A phenylalanine on one helix of the penicillinase repressor, a bacterial DNA-binding protein, is surrounded by side chains from the nanobody we start with. Around it lies a hydrophobic surface with charged edges. All structures and outcomes here are computed, and none has been checked by experiment.

The target: MPQLKESELEVLRILWEQGPQKPAEIQEQFAWIIENGTLRSVLRGLVESGHATREKQGKAYFYRASASKRNMLSKMFRRMADVFTGGSPAELITQLVQAEKLSPDEIEQLRQIAQDEPKRPKKKQRK

The starting nanobody, numbered sequentially along its chain: QVQLQESGGGLVQAGGSLRLSCAAAGRPESIVIVGWFRQAPGKEREFVGTMTRSGDRTYYADSVKGRFIISRDNAKNTVYLQMNSLKPEDTAVYYCAAIAYFKRYGILEIYWGQGTQVTVSS

The predicted pose of the binder on its target:
């Protein structure tokens, strides 16, 4: 999976914090100066990659992140656990806690994800 | 972003030792976990071991436990893999990888080095 560029992450940060936004609103909230043409190219790439969707309301398009920040973090965490610890989310959490870079809220989120392993599908029972 | 570069590979006879280095550049302060991986020809890349930023926790694959030791030098932003009692089965390209956390976006990312060849002859 290709890594997201910083401009793409900045768009997603804005959308996660503010909800659906028009390109002009996104541009105003960028931490650095971005040209309109460049921003529209970034938005197109995010839509094409499935990280954002757009919806027309009146004459304007509104963009939104396809997944919540929480869901994106969950996917990244699971992929990393599969790679780094042979699929042991609990061991990866232990290492992330000891790194002391994530906030307590982020750690608790990851703990809940690791504890909430997808339940096996319920078997239909004839009773 | 983070850039990783491995070094220290080479040819060694069975029973010998090598020390690999993984130097981090770019934004090494974002690194939270470093790991070593290897890929033999025709095989999938396999996990070798990891070390947390503090160095208090290491985890090793069963195939290397007791023979390989991960250590680090924070002043040089470098992590090492000391490989002892090498076997022909340890022949592979060795990669370092790092998990980085970028607080502004609240995301985790994986970065890979380009690899260094280790060849263990009988």
């Amino acid at each position: 999976m290709p890594q997201l560029k910083e401009s793409e992450l900045e768009v997603l940060r804005i959308l996660w914090e503010q909800g659906p936004q028009k390109p002009a609103e996104i541009q105003e909230q960028f931490a650095w100066i971005i040209e309109n043409g460049t921003l529209r190219s970034v938005l197109r790439g995010l839509v094409e990659s499935g990280h954002a969707t757009r919806e027309k309301q009146g004459k304007a398009y509104f963009y939104r992140a396809s997944a919540s920040k929480r869901n994106m973090l969950s996917k990244m965490f699971r992929r990393m656990a599969d790679v780094f610890t042979g699929g042991s989310p609990a061991e990866l959490i232990t290492q992330l806690v000891q790194a002391e870079k994530l906030s307590p809220d982020e750690i608790e989120q990851l703990r809940q994800i690791a504890q909430d392993e997808p339940k096996r599908p319920k078997k239909k029972q004839r009773k | 972003q983070v850039q990783l570069q491995e070094s220290g590979g080479g040819l060694v006879q069975a029973g010998g030792s090598l020390r690999l280095s993984c130097a981090a550049a770019g934004r090494p302060e974002s690194i939270v976990i470093v790991g070593w991986f290897r890929q033999a020809p025709g095989k999938e890349r396999e996990f070798v071991g990891t070390m947390t930023r503090s160095g208090d926790r290491t985890y090793y694959a069963d195939s290397v436990k007791g023979r390989f030791i991960i250590s680090r030098d924070n002043a040089k932003n470098t992590v090492y893999l000391q490989m002892n009692s090498l076997k022909p089965e340890d022949t592979a390209v060795y990669y370092c990888a790092a998990i980085a956390y970028f607080k502004r976006y609240g995301i985790l990312e994986i970065y890979w080095g380009q690899g260094t060849q280790v060849t263990v002859s009988s």

That phenylalanine is the target's Phe84. The nanobody's CDR3 loop reaches from there across the target's Met80 and Met76 to Leu9 and Glu10, while CDR2 sits by the target's Gln95. Each variant changes the nanobody and is compared with the template, the best design so far.

Following Arg57→Tyr/Glu109→Gln, predicted binding is enhanced. In CDR2, Arg57 rests only on the target's Gln98, whereas tyrosine also lies along Thr94 and Gln95 and hydrogen-bonds to Glu91. In CDR3, a loosely placed glutamate gives way to a glutamine that packs against the target's Gln3 and Leu4 and bonds to the Leu4 backbone. Either could explain the gain, and both enter the template.

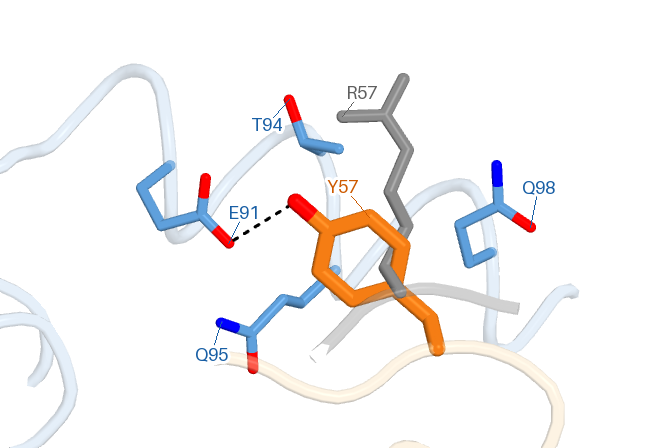
Arg57→Tyr beside target Glu91, Thr94, Gln95 and Gln98, with the old side chain gray, the new one orange and the target's residues blue. The close-ups each come from a single predicted structure, whose polar contacts are dashed; only those that persist from model to model count as bonds in the text.

From what the model says, Thr50→Ile/Ser54→Phe likely diminishes binding. Isoleucine still touches the target's Phe84 but lacks the hydroxyl that bonds Thr50 to Gln95. The new ring at 54 only grazes the target's Ala99, and Tyr57 loses its hydrogen bond. CDR2 seems to give up polar contacts for little return.

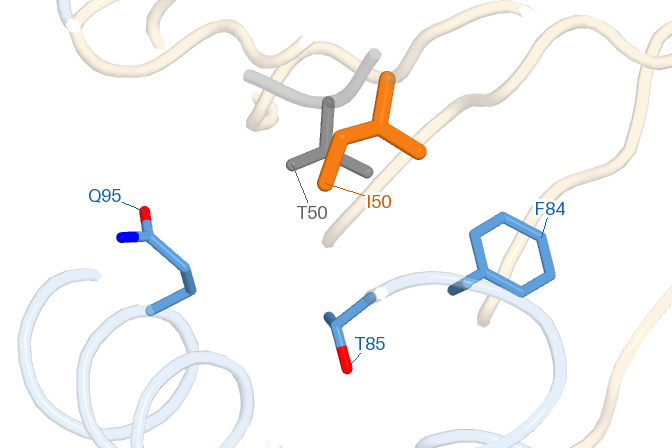
Thr50→Ile with target Phe84, Thr85 and Gln95.

It seems from the prediction that Tyr59→Thr/Arg104→Lys binds about as strongly as the template. Lysine keeps the CDR3 salt bridge to the target's Glu10, though it stops packing on Arg13. Threonine gives up most of Tyr59's contact with the target's Thr85 and Glu91, which suggests that contact is dispensable. The template stays.

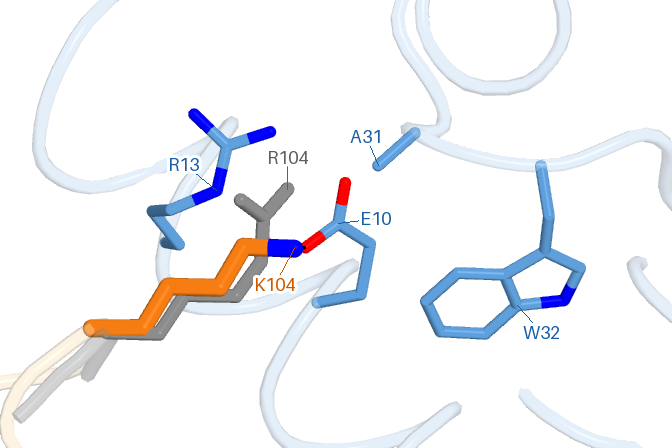
Arg104→Lys with target Glu10, Arg13, Ala31 and Trp32.

Variant Ile99→Gly/Ile107→Val, modelled against the target, shows a gain in affinity. Both CDR3 side chains shrink, and the pose shifts. Glycine gives up packing on the target's Met80 and Phe84, but the nanobody's Ile33 now reaches Met80. Val107 adds the target's Trp16 to Leu9 and Met76, and Leu108 picks up Leu73 and Met76. Less bulk may let the loop settle more snugly. Both changes are carried forward.

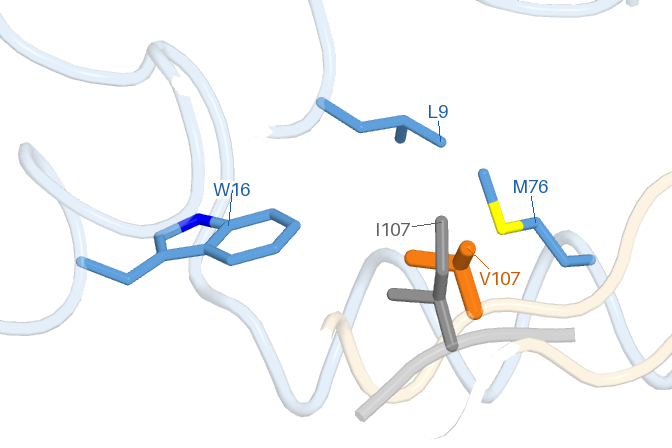
Ile107→Val with target Leu9, Trp16 and Met76.

Honestly, Arg27→Thr/Gly99→Ala/Gln109→Met/Tyr111→Val looks like a step backward in the prediction. Alanine regains the target's Met80 and Phe84, but threonine drops CDR1's salt bridge to Glu6, methionine cannot make the bond to the Leu4 backbone, and valine hardly reaches Gln3. A weaker hold on the target's N-terminal stretch is a plausible cause.

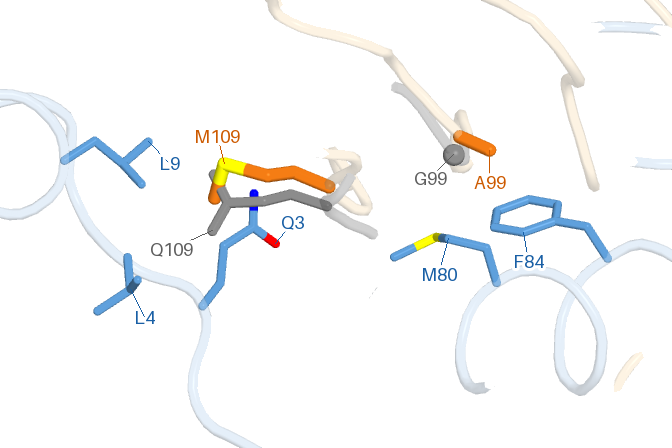
Gln109→Met and Gly99→Ala with target Gln3, Leu4, Leu9, Met80 and Phe84.

The computed effect of Phe102→Leu/Leu108→Phe on binding is neutral. Position 102 makes little contact either way. Leu108 already nestles among the target's Leu73, Met76, Phe77, Met80 and Leu96, and phenylalanine extends to Leu110. This hydrophobic pocket appears to accept either size, and neither change is kept.

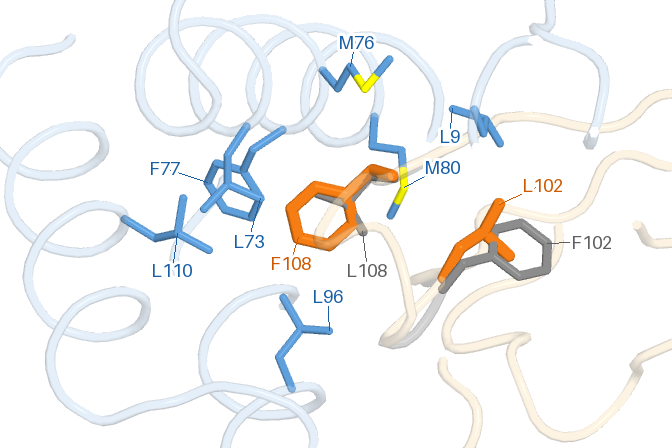
Leu108→Phe and Phe102→Leu with target Leu9, Leu73, Met76, Phe77, Met80, Leu96 and Leu110.

With Ser54→Asp/Tyr105→Gln/Val107→Ile/Tyr111→Val, predicted binding is reduced. Aspartate loses serine's hydrogen bonds to the target's Gln95. Tyr105 lies across the target's Glu6, Leu9, Glu10 and Arg13, and glutamine bonds to Glu10 but covers less of that helix. Ile107 trades the target's Met76 for Met72, while Val111 still meets Gln3. The blame cannot be pinned on one change.

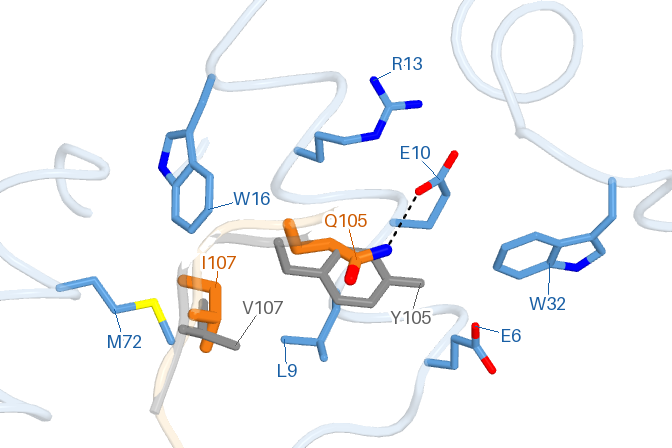
Tyr105→Gln and Val107→Ile with target Glu6, Leu9, Glu10, Arg13, Trp16, Trp32 and Met72.

According to the model, Arg27→Glu/Gly35→Gln/Arg104→Met/Tyr105→Trp likely weakens binding. Gln35 finds the target's backbone at Val83 and Gly86, and Trp105 reaches the target's Trp32. But Glu27 puts a negative charge beside the target's Glu6, and Met104 cannot pair with Glu10. The lost salt bridges probably outweigh the new contacts.

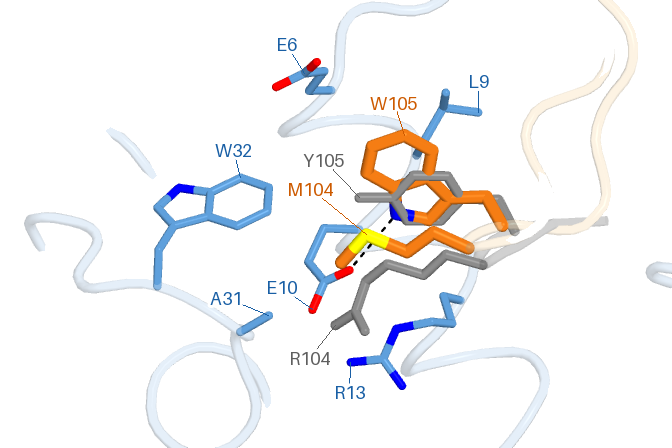
Tyr105→Trp and Arg104→Met with target Glu6, Leu9, Glu10, Arg13, Ala31 and Trp32.

The Ser54→Asn/Leu108→Phe variant is predicted to bind about as strongly as the template. Phenylalanine again reaches the target's Leu110, while asparagine loses the bonds to Gln95 and finds no lasting partner. The two may cancel, or both may matter little. The template is unchanged.

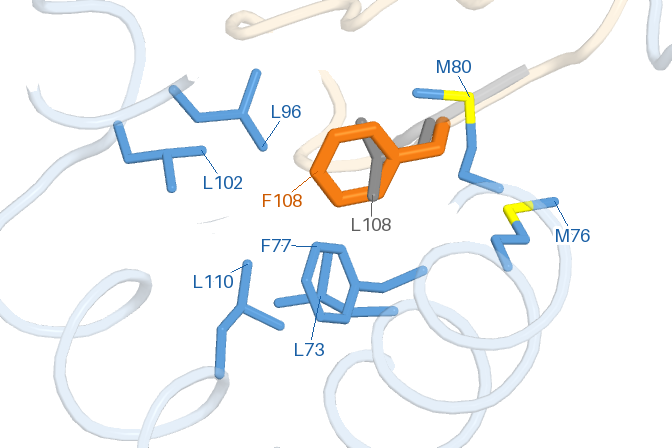
Leu108→Phe with target Leu73, Met76, Phe77, Met80, Leu96, Leu102 and Leu110.

For Gly35→Phe/Tyr101→Asp, the model gives a large loss in affinity. It cannot place this nanobody reliably, so the new contacts are unknown. In the template, Gly35 sits close to the target's Phe84, and CDR3's Tyr101 packs against Leu96, Lys101 and Leu102 while bonding to Glu106. Crowding at 35 and a misplaced charge at 101 are both suspects.

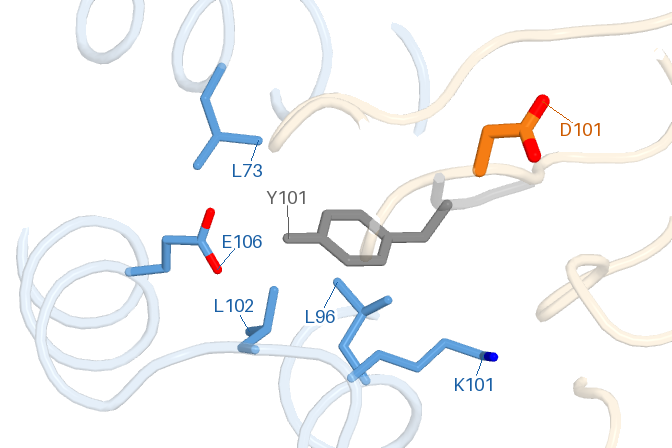
Tyr101→Asp, laid onto the earlier design's pose, with target Leu73, Leu96, Lys101, Leu102 and Glu106.

Frankly, Ser54→Ala/Tyr101→Asp looks like a big step backward in predicted binding. Aspartate loses the ring's packing and brings its negative charge next to the target's Glu106. Alanine drops the bonds to the target's Gln95, but losing those was tolerated with Asn54, so position 101 is the likelier cause.

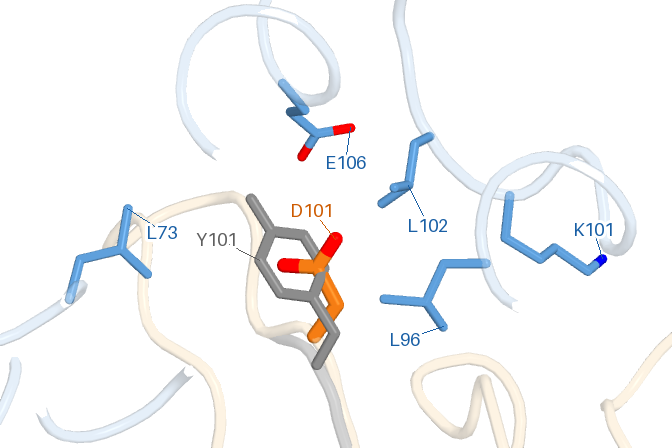
Tyr101→Asp with target Leu73, Leu96, Lys101, Leu102 and Glu106.

The expected effect of Gly55→Ala/Tyr105→Trp on binding is neutral. Position 55 stays clear of the target. Tryptophan covers the target's Glu6, Leu9 and Arg13 as tyrosine does, and bonds to Glu10. Another aromatic ring seems to serve here, which points to tryptophan's companions in the earlier loss. Neither change is adopted.

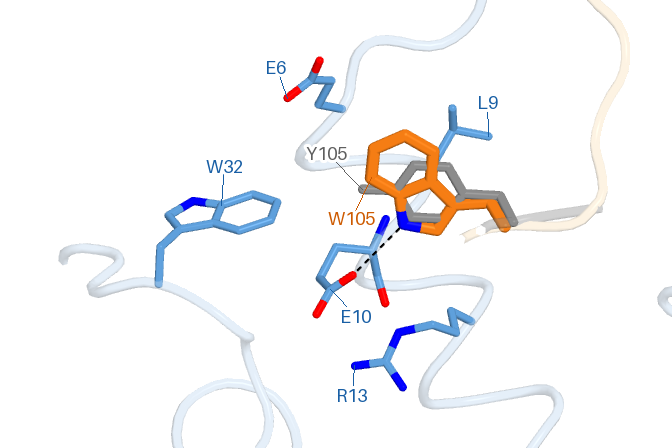
Tyr105→Trp with target Glu6, Leu9, Glu10, Arg13 and Trp32.

Following Ser30→Lys/Ser54→Gln/Tyr101→Gln/Ile110→Ser, modelled binding is greatly reduced. Lys30 and Gln54 make little contact. Gln101 keeps a bond to the target's Glu106 but no longer packs on the nearby leucines. In CDR3, Ile110 covers the target's Arg79, Met80, Val83 and Phe84, and serine leaves only a backbone bond to Gln3. Lost hydrophobic contact at 101 and 110 probably matters most.

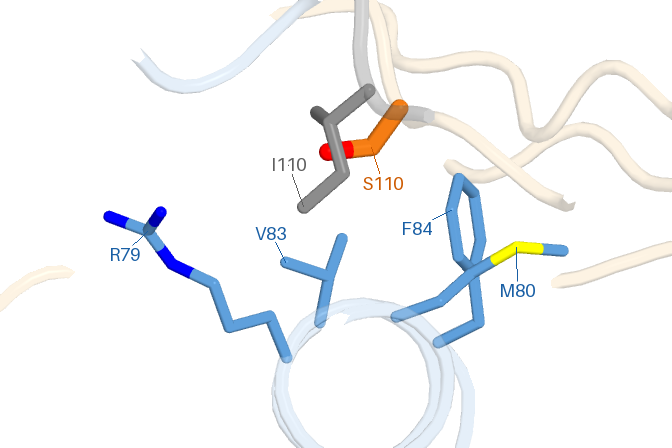
Ile110→Ser with target Arg79, Met80, Val83 and Phe84.

Going by the model, Glu29→Asp/Val34→Tyr/Thr52→Ser/Gly99→Trp likely diminishes binding a great deal. Asp29 and Ser52 keep their predecessors' contacts, and Tyr34 has no steady partner on the target. Trp99 touches the target's Met80, Val83, Phe84 and Leu92, but the nanobody's Ile33, Ala97 and Leu108 each lose packing. The big ring may wedge its neighbours away, though Tyr34 could also disturb the fold.

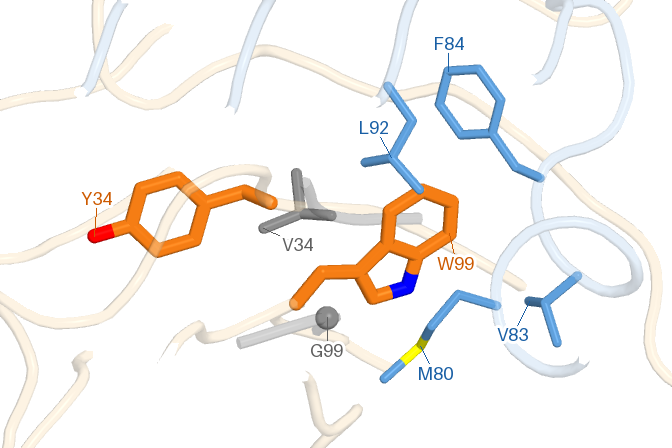
Gly99→Trp and Val34→Tyr with target Met80, Val83, Phe84 and Leu92.

It seems from the model that Val34→Ile/Arg53→Trp/Ser54→Asn/Leu108→Phe binds more strongly than the template. Phe108 reaches the target's Leu110, and this time Asn54 bonds to the Gln98 backbone and packs on Ala99. Those two changes were neutral as a pair, so Ile34 or Trp53 probably contributes. Both only brush the target, so their contacts do not explain how. All four enter the template.

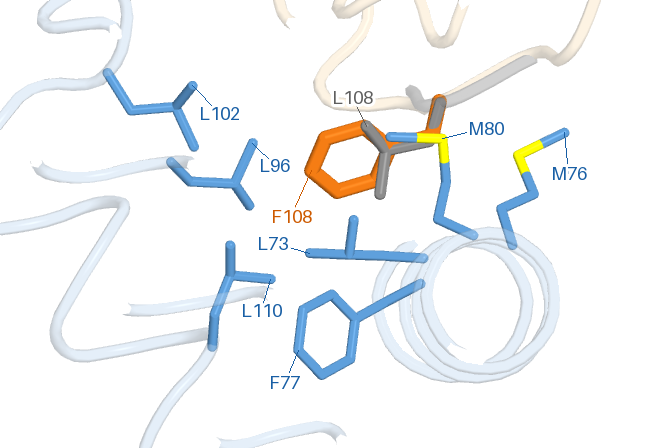
Leu108→Phe with target Leu73, Met76, Phe77, Met80, Leu96, Leu102 and Leu110.

Variant Tyr57→His/Phe108→Leu shows no real change in computed affinity. Histidine loses the bond to the target's Glu91, and leucine fills less of the pocket. The nanobody's Tyr59 picks up the target's Gln95 and Gln98, perhaps compensating. Neither original ring looks essential, but the template keeps both.

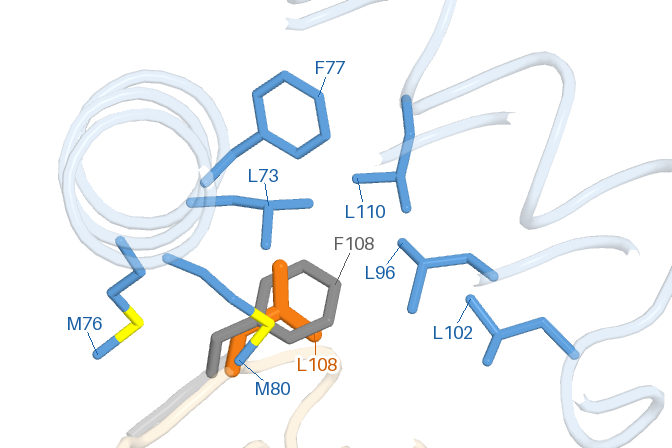
Phe108→Leu with target Leu73, Met76, Phe77, Met80, Leu96, Leu102 and Leu110.

Honestly, Asn54→Ser/Arg104→Pro looks like a setback in the prediction. Serine lets go of the target's Gln98 backbone and Ala99. Proline removes the salt bridge to the target's Glu10 and may constrain the loop. The result fits a preference for positive charge at 104, where lysine was tolerated and methionine was part of a loss.

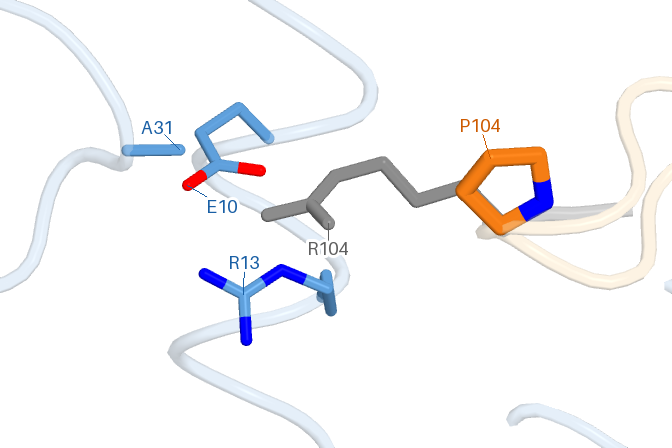
Arg104→Pro with target Glu10, Arg13 and Ala31.

The predicted effect of Thr50→Lys/Tyr105→Arg on binding is negative. Lysine bonds to the target's Gln95 and Phe84 backbone but stops packing on Phe84, as does the nanobody's Phe37. Arg105 forms a salt bridge with the target's Glu10 yet loses Glu6 and lies against the positive Arg13. The new polar bonds apparently fail to repay the lost packing.

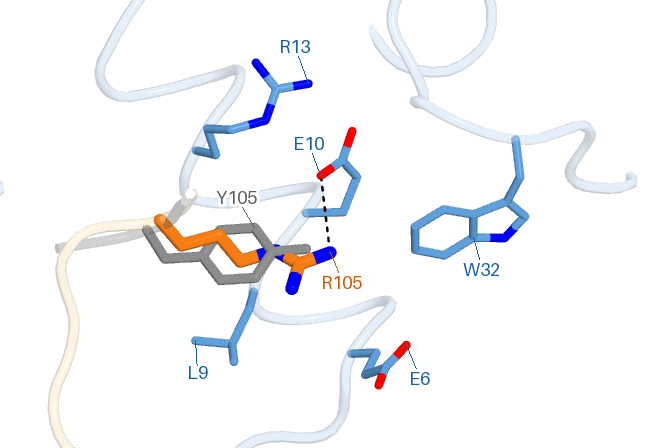
Tyr105→Arg with target Glu6, Leu9, Glu10, Arg13 and Trp32.

The best design overall carries Val34→Ile/Arg53→Trp/Ser54→Asn/Arg57→Tyr/Ile99→Gly/Ile107→Val/Leu108→Phe/Glu109→Gln. It is predicted to bind far better than the start, with a confidently modelled interface.

Its sequence: QVQLQESGGGLVQAGGSLRLSCAAAGRPESIVIIGWFRQAPGKEREFVGTMTWNGDYTYYADSVKGRFIISRDNAKNTVYLQMNSLKPEDTAVYYCAAGAYFKRYGVFQIYWGQGTQVTVSS

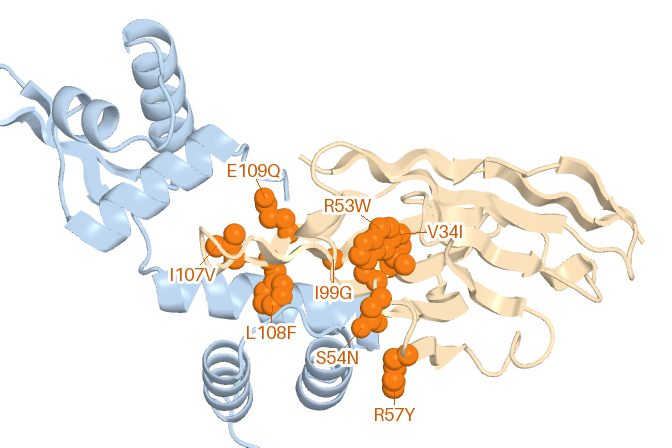
The final complex, with the target pale blue, the nanobody pale orange and side chains that differ from the start as orange spheres.

So what does this target want? Most changes come in groups, so the lessons are inferences. The predictions favor a hydrophobic centre, with the nanobody's Ile33, Phe37, Thr50 and Ile110 around the target's Phe84, a compact Val107 against Trp16, and leucine or phenylalanine at 108 in the pocket by Met80. Glycine at 99 seems to leave room for that fit.

At the edges, they favor tyrosine at 101 beside the target's Leu102 and Glu106, an aromatic ring at 105 over Leu9, and positive charges at 27 and 104 facing Glu6 and Glu10. Glutamine at 109 suits the target's Leu4 backbone, while CDR2 is more forgiving at 54, 57 and 59. The predictions disfavor bulk at 99, isoleucine or lysine at 50, acids facing the target's glutamates, and small polar replacements for the packing side chains at 101, 105 and 110.